# Interface mutations in a minibinder against a DUF1425 protein

The target was a DUF1425 domain-containing protein from Gammaproteobacteria: MRLLMALLPVVLLIGCSSKPGIALNNQQRVVMESPVLTAGIIPGSPSVSDSGGQKKATSTLDNNQPHPVTLHYRFYWYDKQGLDLLPVAESRTVTVPANSRVTISSQNGNLDAYSVRVYLYL

The starting design was a 72-residue minibinder: DEGYRALMQLLKFFDKFKKKGDYRLAKNLLENLQNLRDLGQAEDFDEELEEEVIEYMEREVKKMERERRRAQ

Computed backbone of the complex, before any changes:
């Protein structure tokens, strides 16, 4: 019970720490709020490859519920320096069937495209 | 309360992946939970319980990795 001592000095009430979504130079590959994960969607880290003269990013979404789950996703593309590339891709919707895996993707024709971050939300 | 149930549900998913020997899903779940913690995106999770869950998953994924190496 080493709690507090009392006074509730306050300070460490950090329970509401909301950190910014991503460190620019270390690019998180998947960004989401916990409801996506607890809804049963387990994402895989995106992979980037060359496809048809463009860069293509793909990521898997596994649904571990016995019912379909619908969610939204958006890819953000970055150059080698970690700076975002415009225009930002549109948000898209996907339904992952019960106990199934789907692949989501994005393509970017910008010659500087290097890495991605995919944002997932319900 | 909701955060507790959410973490227990994630543990159920993880244990299912472990029973199936599904290293990829087990590791992906761990990584996503670690990211949520590091980015502060898990607003309803009890921080101490979340860390205990992550530590458990880290140990189990390491065991799975060792088993995969021995099977080579």
């Amino acid at each position: 019970m080493r709690l507090l001592m009392a006074l509730l000095p306050v300070v460490l009430l950090i329970g509401c720490s909301s950190k910014p979504g991503i460190a620019l130079n270390n690019q998180q590959r998947v960004v989401m709020e916990s409801p996506v994960l607890t809804a049963g969607i387990i994402p895989g880290s995106p992979s980037v490859s060359d496809s048809g003269g463009q860069k293509k990013a793909t990521s898997t979404l596994d649904n571990n519920q016995p019912h379909p789950v619908t969610l939204h996703y958006r890819f953000y593309w970055y150059d080698k320096q970690g700076l975002d590339l415009l225009p930002v891709a549109e948000s898209r919707t996907v339904t992952v069937p019960a106990n199934s895996r789907v692949t989501i993707s994005s393509q970017n024709g910008n010659l500087d495209a290097y890495s991605v971050r995919v944002y997932l939300y319900l | 309360d909701e955060g507790y149930r959410a973490l227990m549900q994630l543990l159920k998913f993880f244990d299912k992946f472990k029973k199936k020997g599904d290293y990829r899903l087990a590791k992906n779940l761990l990584e996503n939970l670690q990211n949520l913690r590091d980015l502060g995106q898990a607003e309803d999770f009890d921080e101490e319980l979340e860390e205990e869950v992550i530590e458990y998953m880290e140990r189990e994924v390491k065991k799975m990795e060792r088993e995969r190496r021995r099977a080579q």

The site combined a helical stretch of the target (S34, L37, T38) with strand residues (M32, I42, P43, D62) and loop residues (G40, N64). It presented both nonpolar and charged surface to the binder's first two helices. All structures and binding changes described here are computational predictions, not experimental observations. Each variant was made from, and compared with, the current lead, meaning the best design up to that point.

## 1. L25V

Binder L25, in helix 2, rested against target I42 and D62. Shortening it to valine greatly reduced predicted binding. No reliable pose emerged, but valine may lack the necessary reach, and its β-branching suits helices less well.

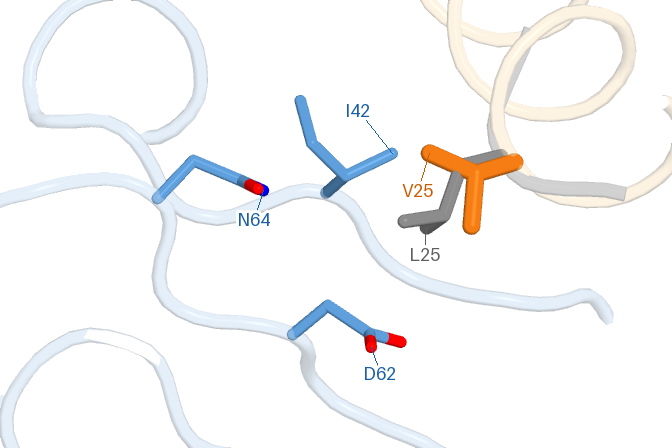
L25V overlaid on the earlier pose near target I42, D62 and N64, with the old side chain gray, the new one orange and target residues blue. Only one of the repeated predictions is pictured each time, with dashes for its possible hydrogen bonds; only those that persist from model to model count as bonds in the text.

## 2. L10F

Phenylalanine replaced binder L10, which lay against target L37 and T38 from helix 1. Predicted binding was sharply reduced. The binder could not be placed with confidence, possibly because the ring was too bulky for this contact.

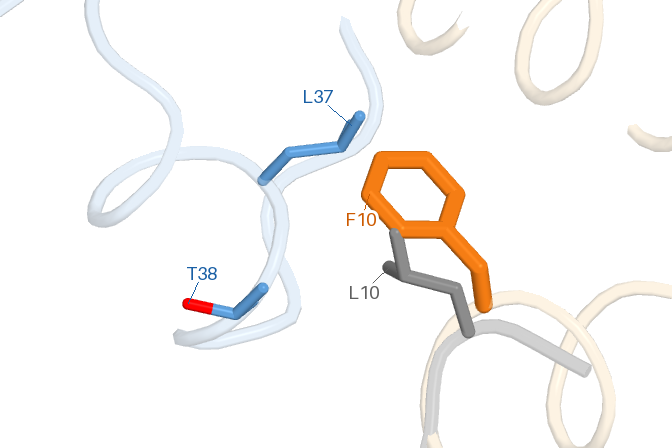
L10F overlaid on the earlier pose, with target L37 and T38.

## 3. G40S and E43K

These mutations altered a binder loop, where G40 had no consistent target contact and E43 lay near the similarly charged target E33. Together they greatly reduced predicted binding, leaving no dependable pose. Lysine should complement a glutamate, so the loop may have needed glycine's flexibility, but neither mutation was tested alone.

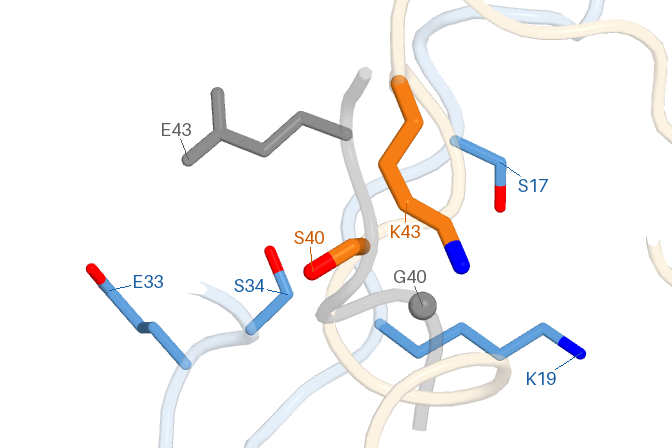
G40S and E43K overlaid on the earlier pose, with target E33 and S34.

## 4. N28R

Binder N28, in helix 2, only grazed target I42, P43 and G44. With arginine there, predicted binding improved, and this variant became the current lead. R28 packed against target I42 and G44, hydrogen-bonded to T60 and formed a salt bridge with D62. Its length and positive charge probably outweighed small packing losses at binder L29 and L36.

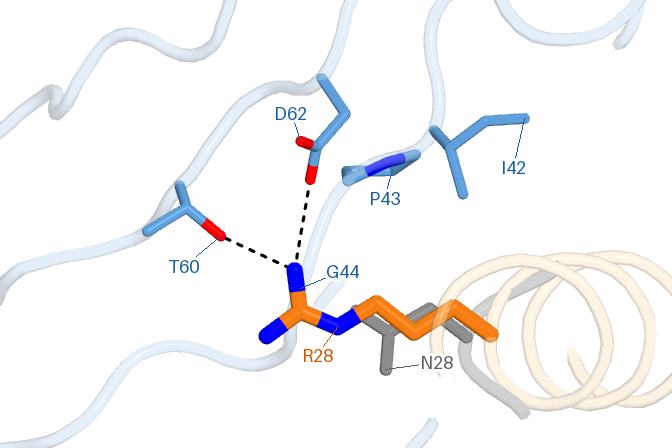
N28R with target I42, G44, T60 and D62.

## 5. R28E

Glutamate reversed the charge of binder R28, the partner of target T60 and D62. Predicted binding was reduced, so arginine stayed. E28 lost the packing and polar bonds and placed a negative charge beside target D62, suggesting that charge complementarity mattered here.

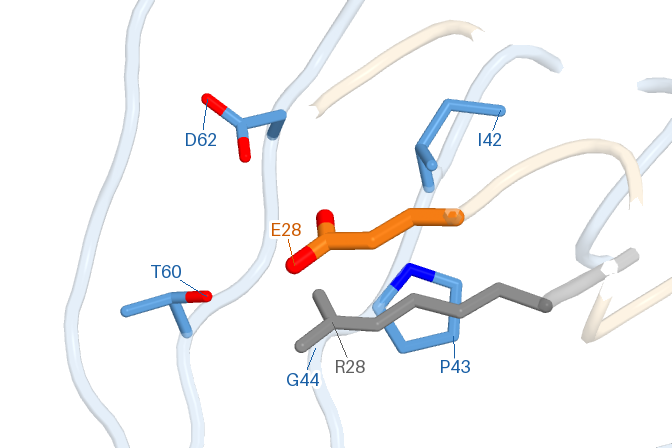
R28E with target I42, G44, T60 and D62.

## 6. L29W

Binder L29, a helix 2 residue touching target L37, became tryptophan. A large reduction in predicted binding followed. No trustworthy complex was obtained, perhaps because the indole ring could not fit where leucine had.

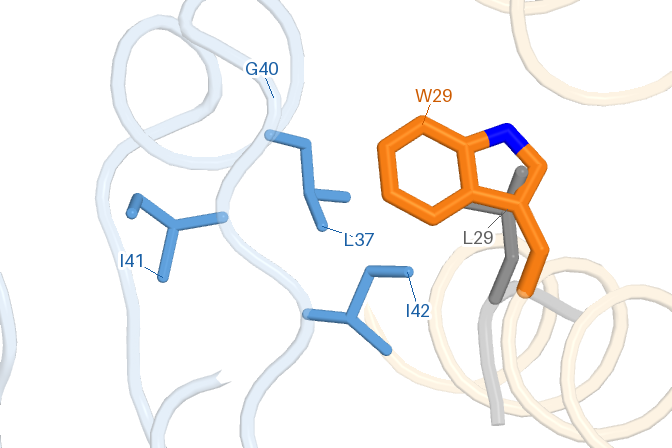
L29W with target L37, G40, I41 and I42.

## 7. F45Y

This mutation added a hydroxyl to binder F45, a loop residue resting on target S34. Predicted binding improved, and F45Y was carried forward. The tyrosine only brushed target S34 and T38, so the contacts did not explain the gain.

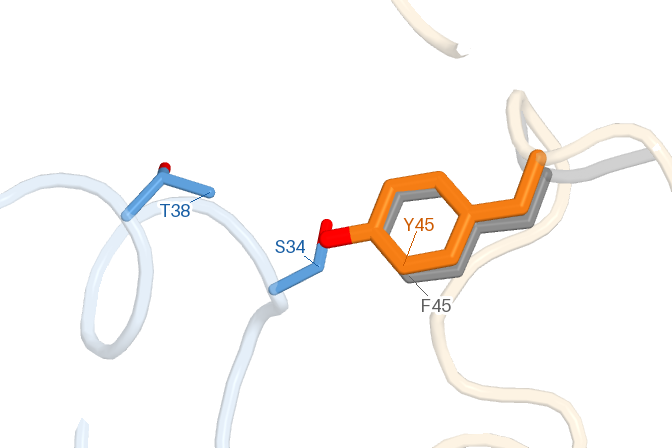
F45Y with target S34 and T38.

## 8. F13M

In the current lead, binder F13 of helix 1 packed against target T38, G40, N64 and Q65. Substituting methionine reduced predicted binding. M13 touched target G40 and I42, while binder K16 lost its hydrogen bond to target N64. Poorer engagement of that target loop may have been the cost.

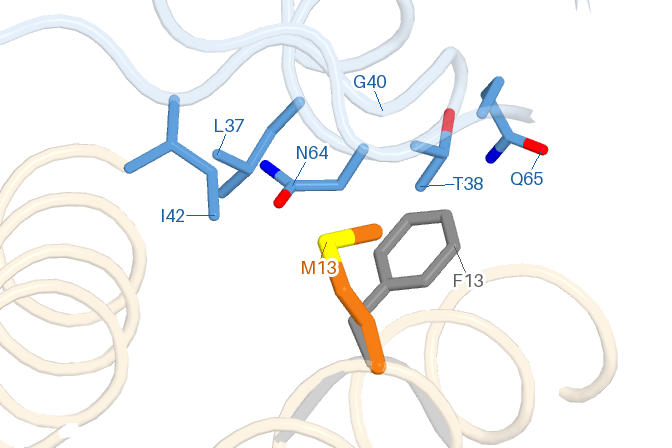
F13M with target T38, G40, I42, N64 and Q65.

## 9. F13M and F17L

Here F13M was paired with leucine in place of binder F17, which sat one helical turn away against target I42 and N64. The pair improved predicted binding, and both mutations entered the current lead.

M13 now reached target N64 as well as G40 and I42, L17 made only glancing contact, and binder Q9 gained packing against target T38. Since F13M alone was unfavorable, F17L made the difference in that background, perhaps by giving methionine room to settle. Whether it would help alone was not tested.

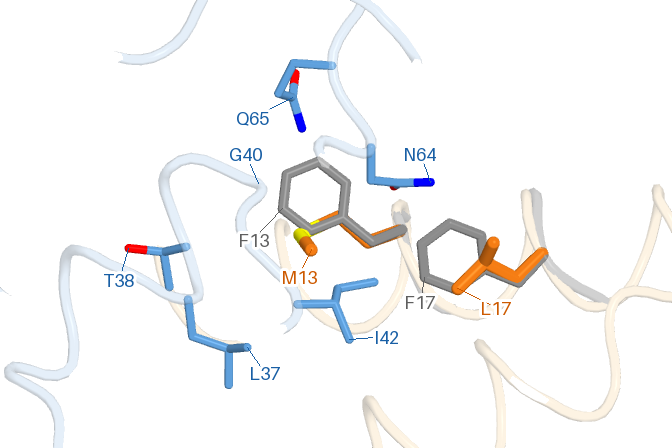
F13M and F17L near target G40, I42 and N64, with the old binder overlaid on the new pose.

## 10. D1S

Serine replaced the binder's N-terminal D1, which had no stable contact with the target. Predicted binding was essentially unchanged, and the mutation was not kept. Serine likewise found no lasting partner, as expected outside the interface.

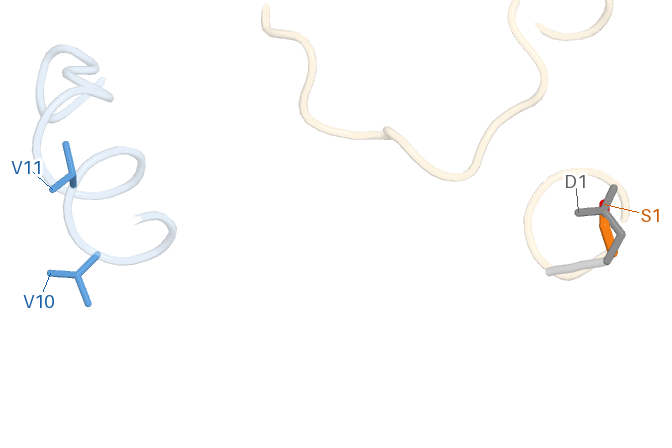
D1S with target V10 and V11.

## 11. L39N

Binder L39, in helix 2, lightly touched target Q28. Changing it to asparagine strongly reduced predicted binding. The pose shifted, with N39 skimming target Q28, R29 and S45. Such slight contacts hardly explained the loss, although asparagine's lower helix propensity and greater polarity may have unsettled the binder itself.

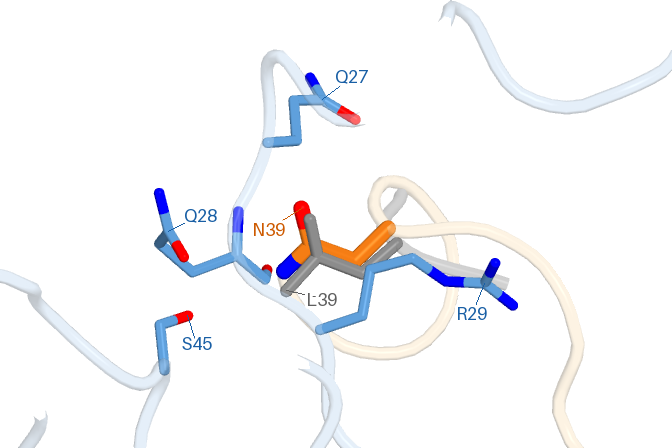
L39N near target Q28, R29 and S45, with the old binder overlaid on the new pose.

## 12. R28A and L36I

Two residues of binder helix 2 changed together: R28, which engaged target I42, P43, G44, T60 and D62, and L36, which covered target M32, S34 and L37. Predicted binding was greatly reduced. In a shifted pose, A28 kept only a faint contact with target I42, and I36 no longer packed against target M32. Losing arginine's polar bonds was a plausible cause, but its effect could not be separated from that of L36I.

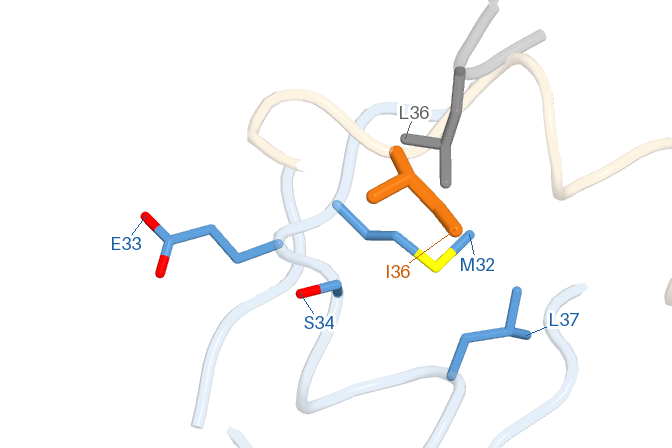
L36I near target M32, S34 and L37, with the old binder overlaid on the new pose.

## 13. Q9E and M13E

Glutamates replaced binder Q9, which leaned on target T38, and binder M13, which contacted target G40, I42 and N64. The result was a steep reduction in predicted binding. The binder moved, and E13 hydrogen-bonded to target N64 and Q65, but both positions lost their packing. The new bonds may not have repaid that loss and the cost of drawing charged groups out of water.

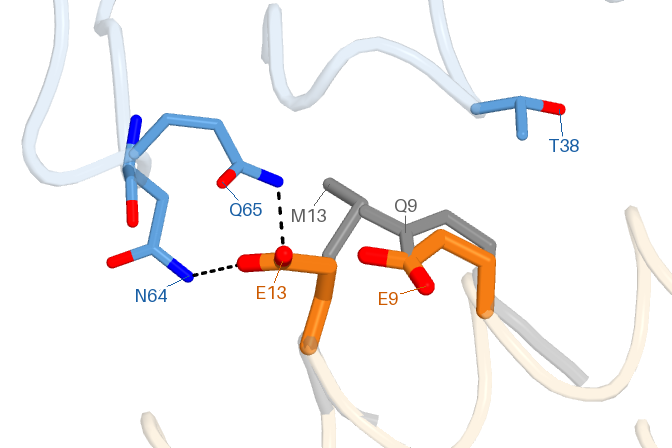
Q9E and M13E near target T38, N64 and Q65, with the old binder overlaid on the new pose.

## 14. E52K

Binder E52, in helix 3, made no persistent target contact. Reversing its charge left predicted binding about the same, and the current lead stood. Although the pose shifted, lysine also lacked a steady partner, suggesting that this charge mattered little.

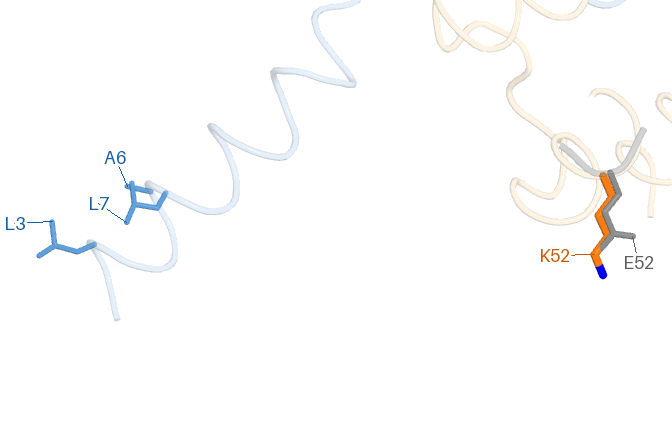
E52K with target L3, A6 and L7.

## 15. Q41L

Leucine replaced binder Q41, a loop residue grazing target V31, M32 and S34. Predicted binding showed no clear change, so glutamine was retained. L41 made the same marginal contacts, probably burying too little surface to matter. Binder N32 and N35 gained hydrogen bonds to target Q27 without evident benefit.

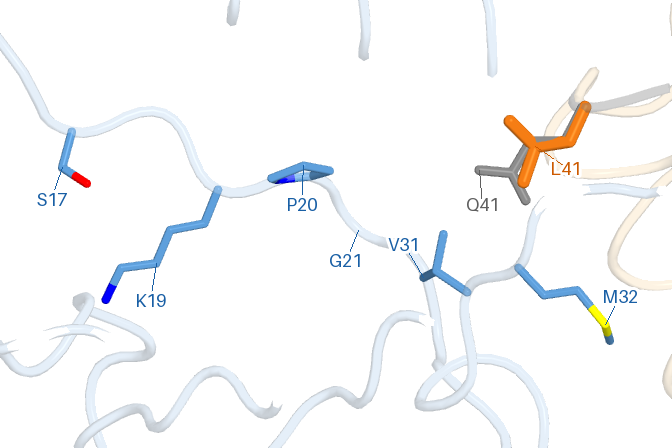
Q41L with target residues including V31 and M32.

## 16. Q9K and Q41L

The same loop mutation was combined with lysine at binder Q9, the neighbor of target T38. Predicted binding was effectively unchanged, and neither mutation was adopted. The pose shifted, with K9 packing against target T38 and hydrogen-bonding to its backbone, while binder L41 stayed peripheral. Lysine apparently served about as well as glutamine in this pairing.

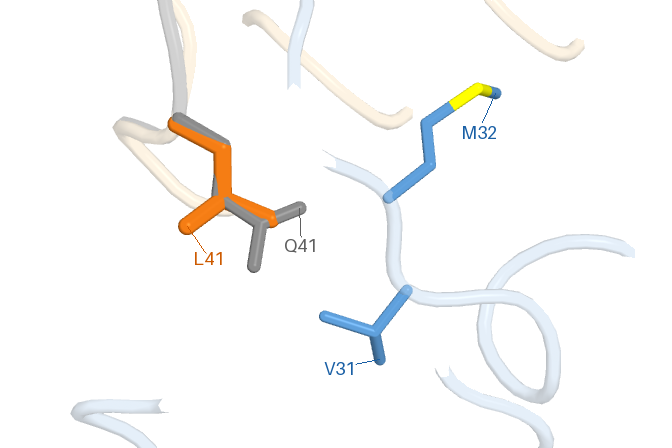
Q41L near target V31 and M32, with the old binder overlaid on the new pose.

## 17. L17N and D46F

Binder L17, in light contact with target I42 and N64, became asparagine, while binder D46, a loop residue with no regular target partner, became phenylalanine. Predicted binding was severely reduced, and no convincing pose was found. Asparagine may have weakened helix 1, or phenylalanine may have disturbed the loop; the variant could not distinguish these possibilities.

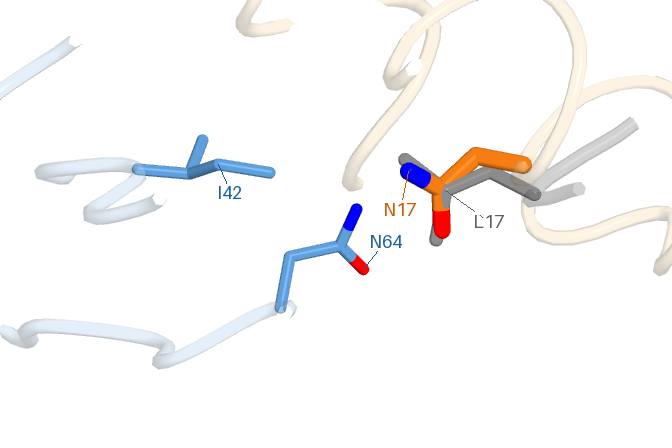
L17N with target I42 and N64.

## The final design and the target's preferences

The best design was variant 9, carrying F13M, F17L, N28R and F45Y. Its predicted binding was greatly improved over the start, and its interface was modelled with confidence.

Its sequence was: DEGYRALMQLLKMFDKLKKKGDYRLAKRLLENLQNLRDLGQAEDYDEELEEEVIEYMEREVKKMERERRRAQ

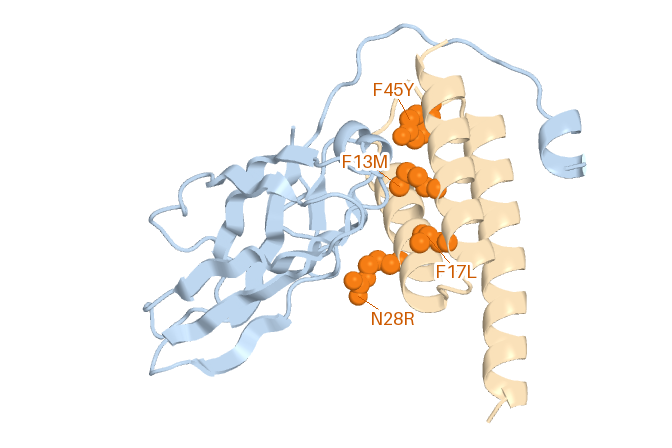
The final complex, with the target pale blue, the binder pale orange and side chains that differ from the start as orange spheres.

The predictions favor a binder that covers target M32, L37, T38 and I42 with moderately sized nonpolar side chains. Leucines at binder positions 10, 29 and 36 supplied much of this surface, alongside L25 against target D62. The favored polar anchor is a long, positive side chain at binder position 28, where arginine reached target T60 and D62. Binder N32 hydrogen-bonded to the backbone of target P43, and binder K16 to target N64 and N99, although neither position was varied.

The predictions also favor binder M13 when paired with L17, tyrosine at position 45, and keeping leucine at 39 despite its slight contact. The mutations tried at binder positions 1, 41 and 52 offered little. The changes to avoid, by these predictions, are aromatic bulk at 10 or 29, valine at 25, a negative charge at 28, and paired glutamates at 9 and 13.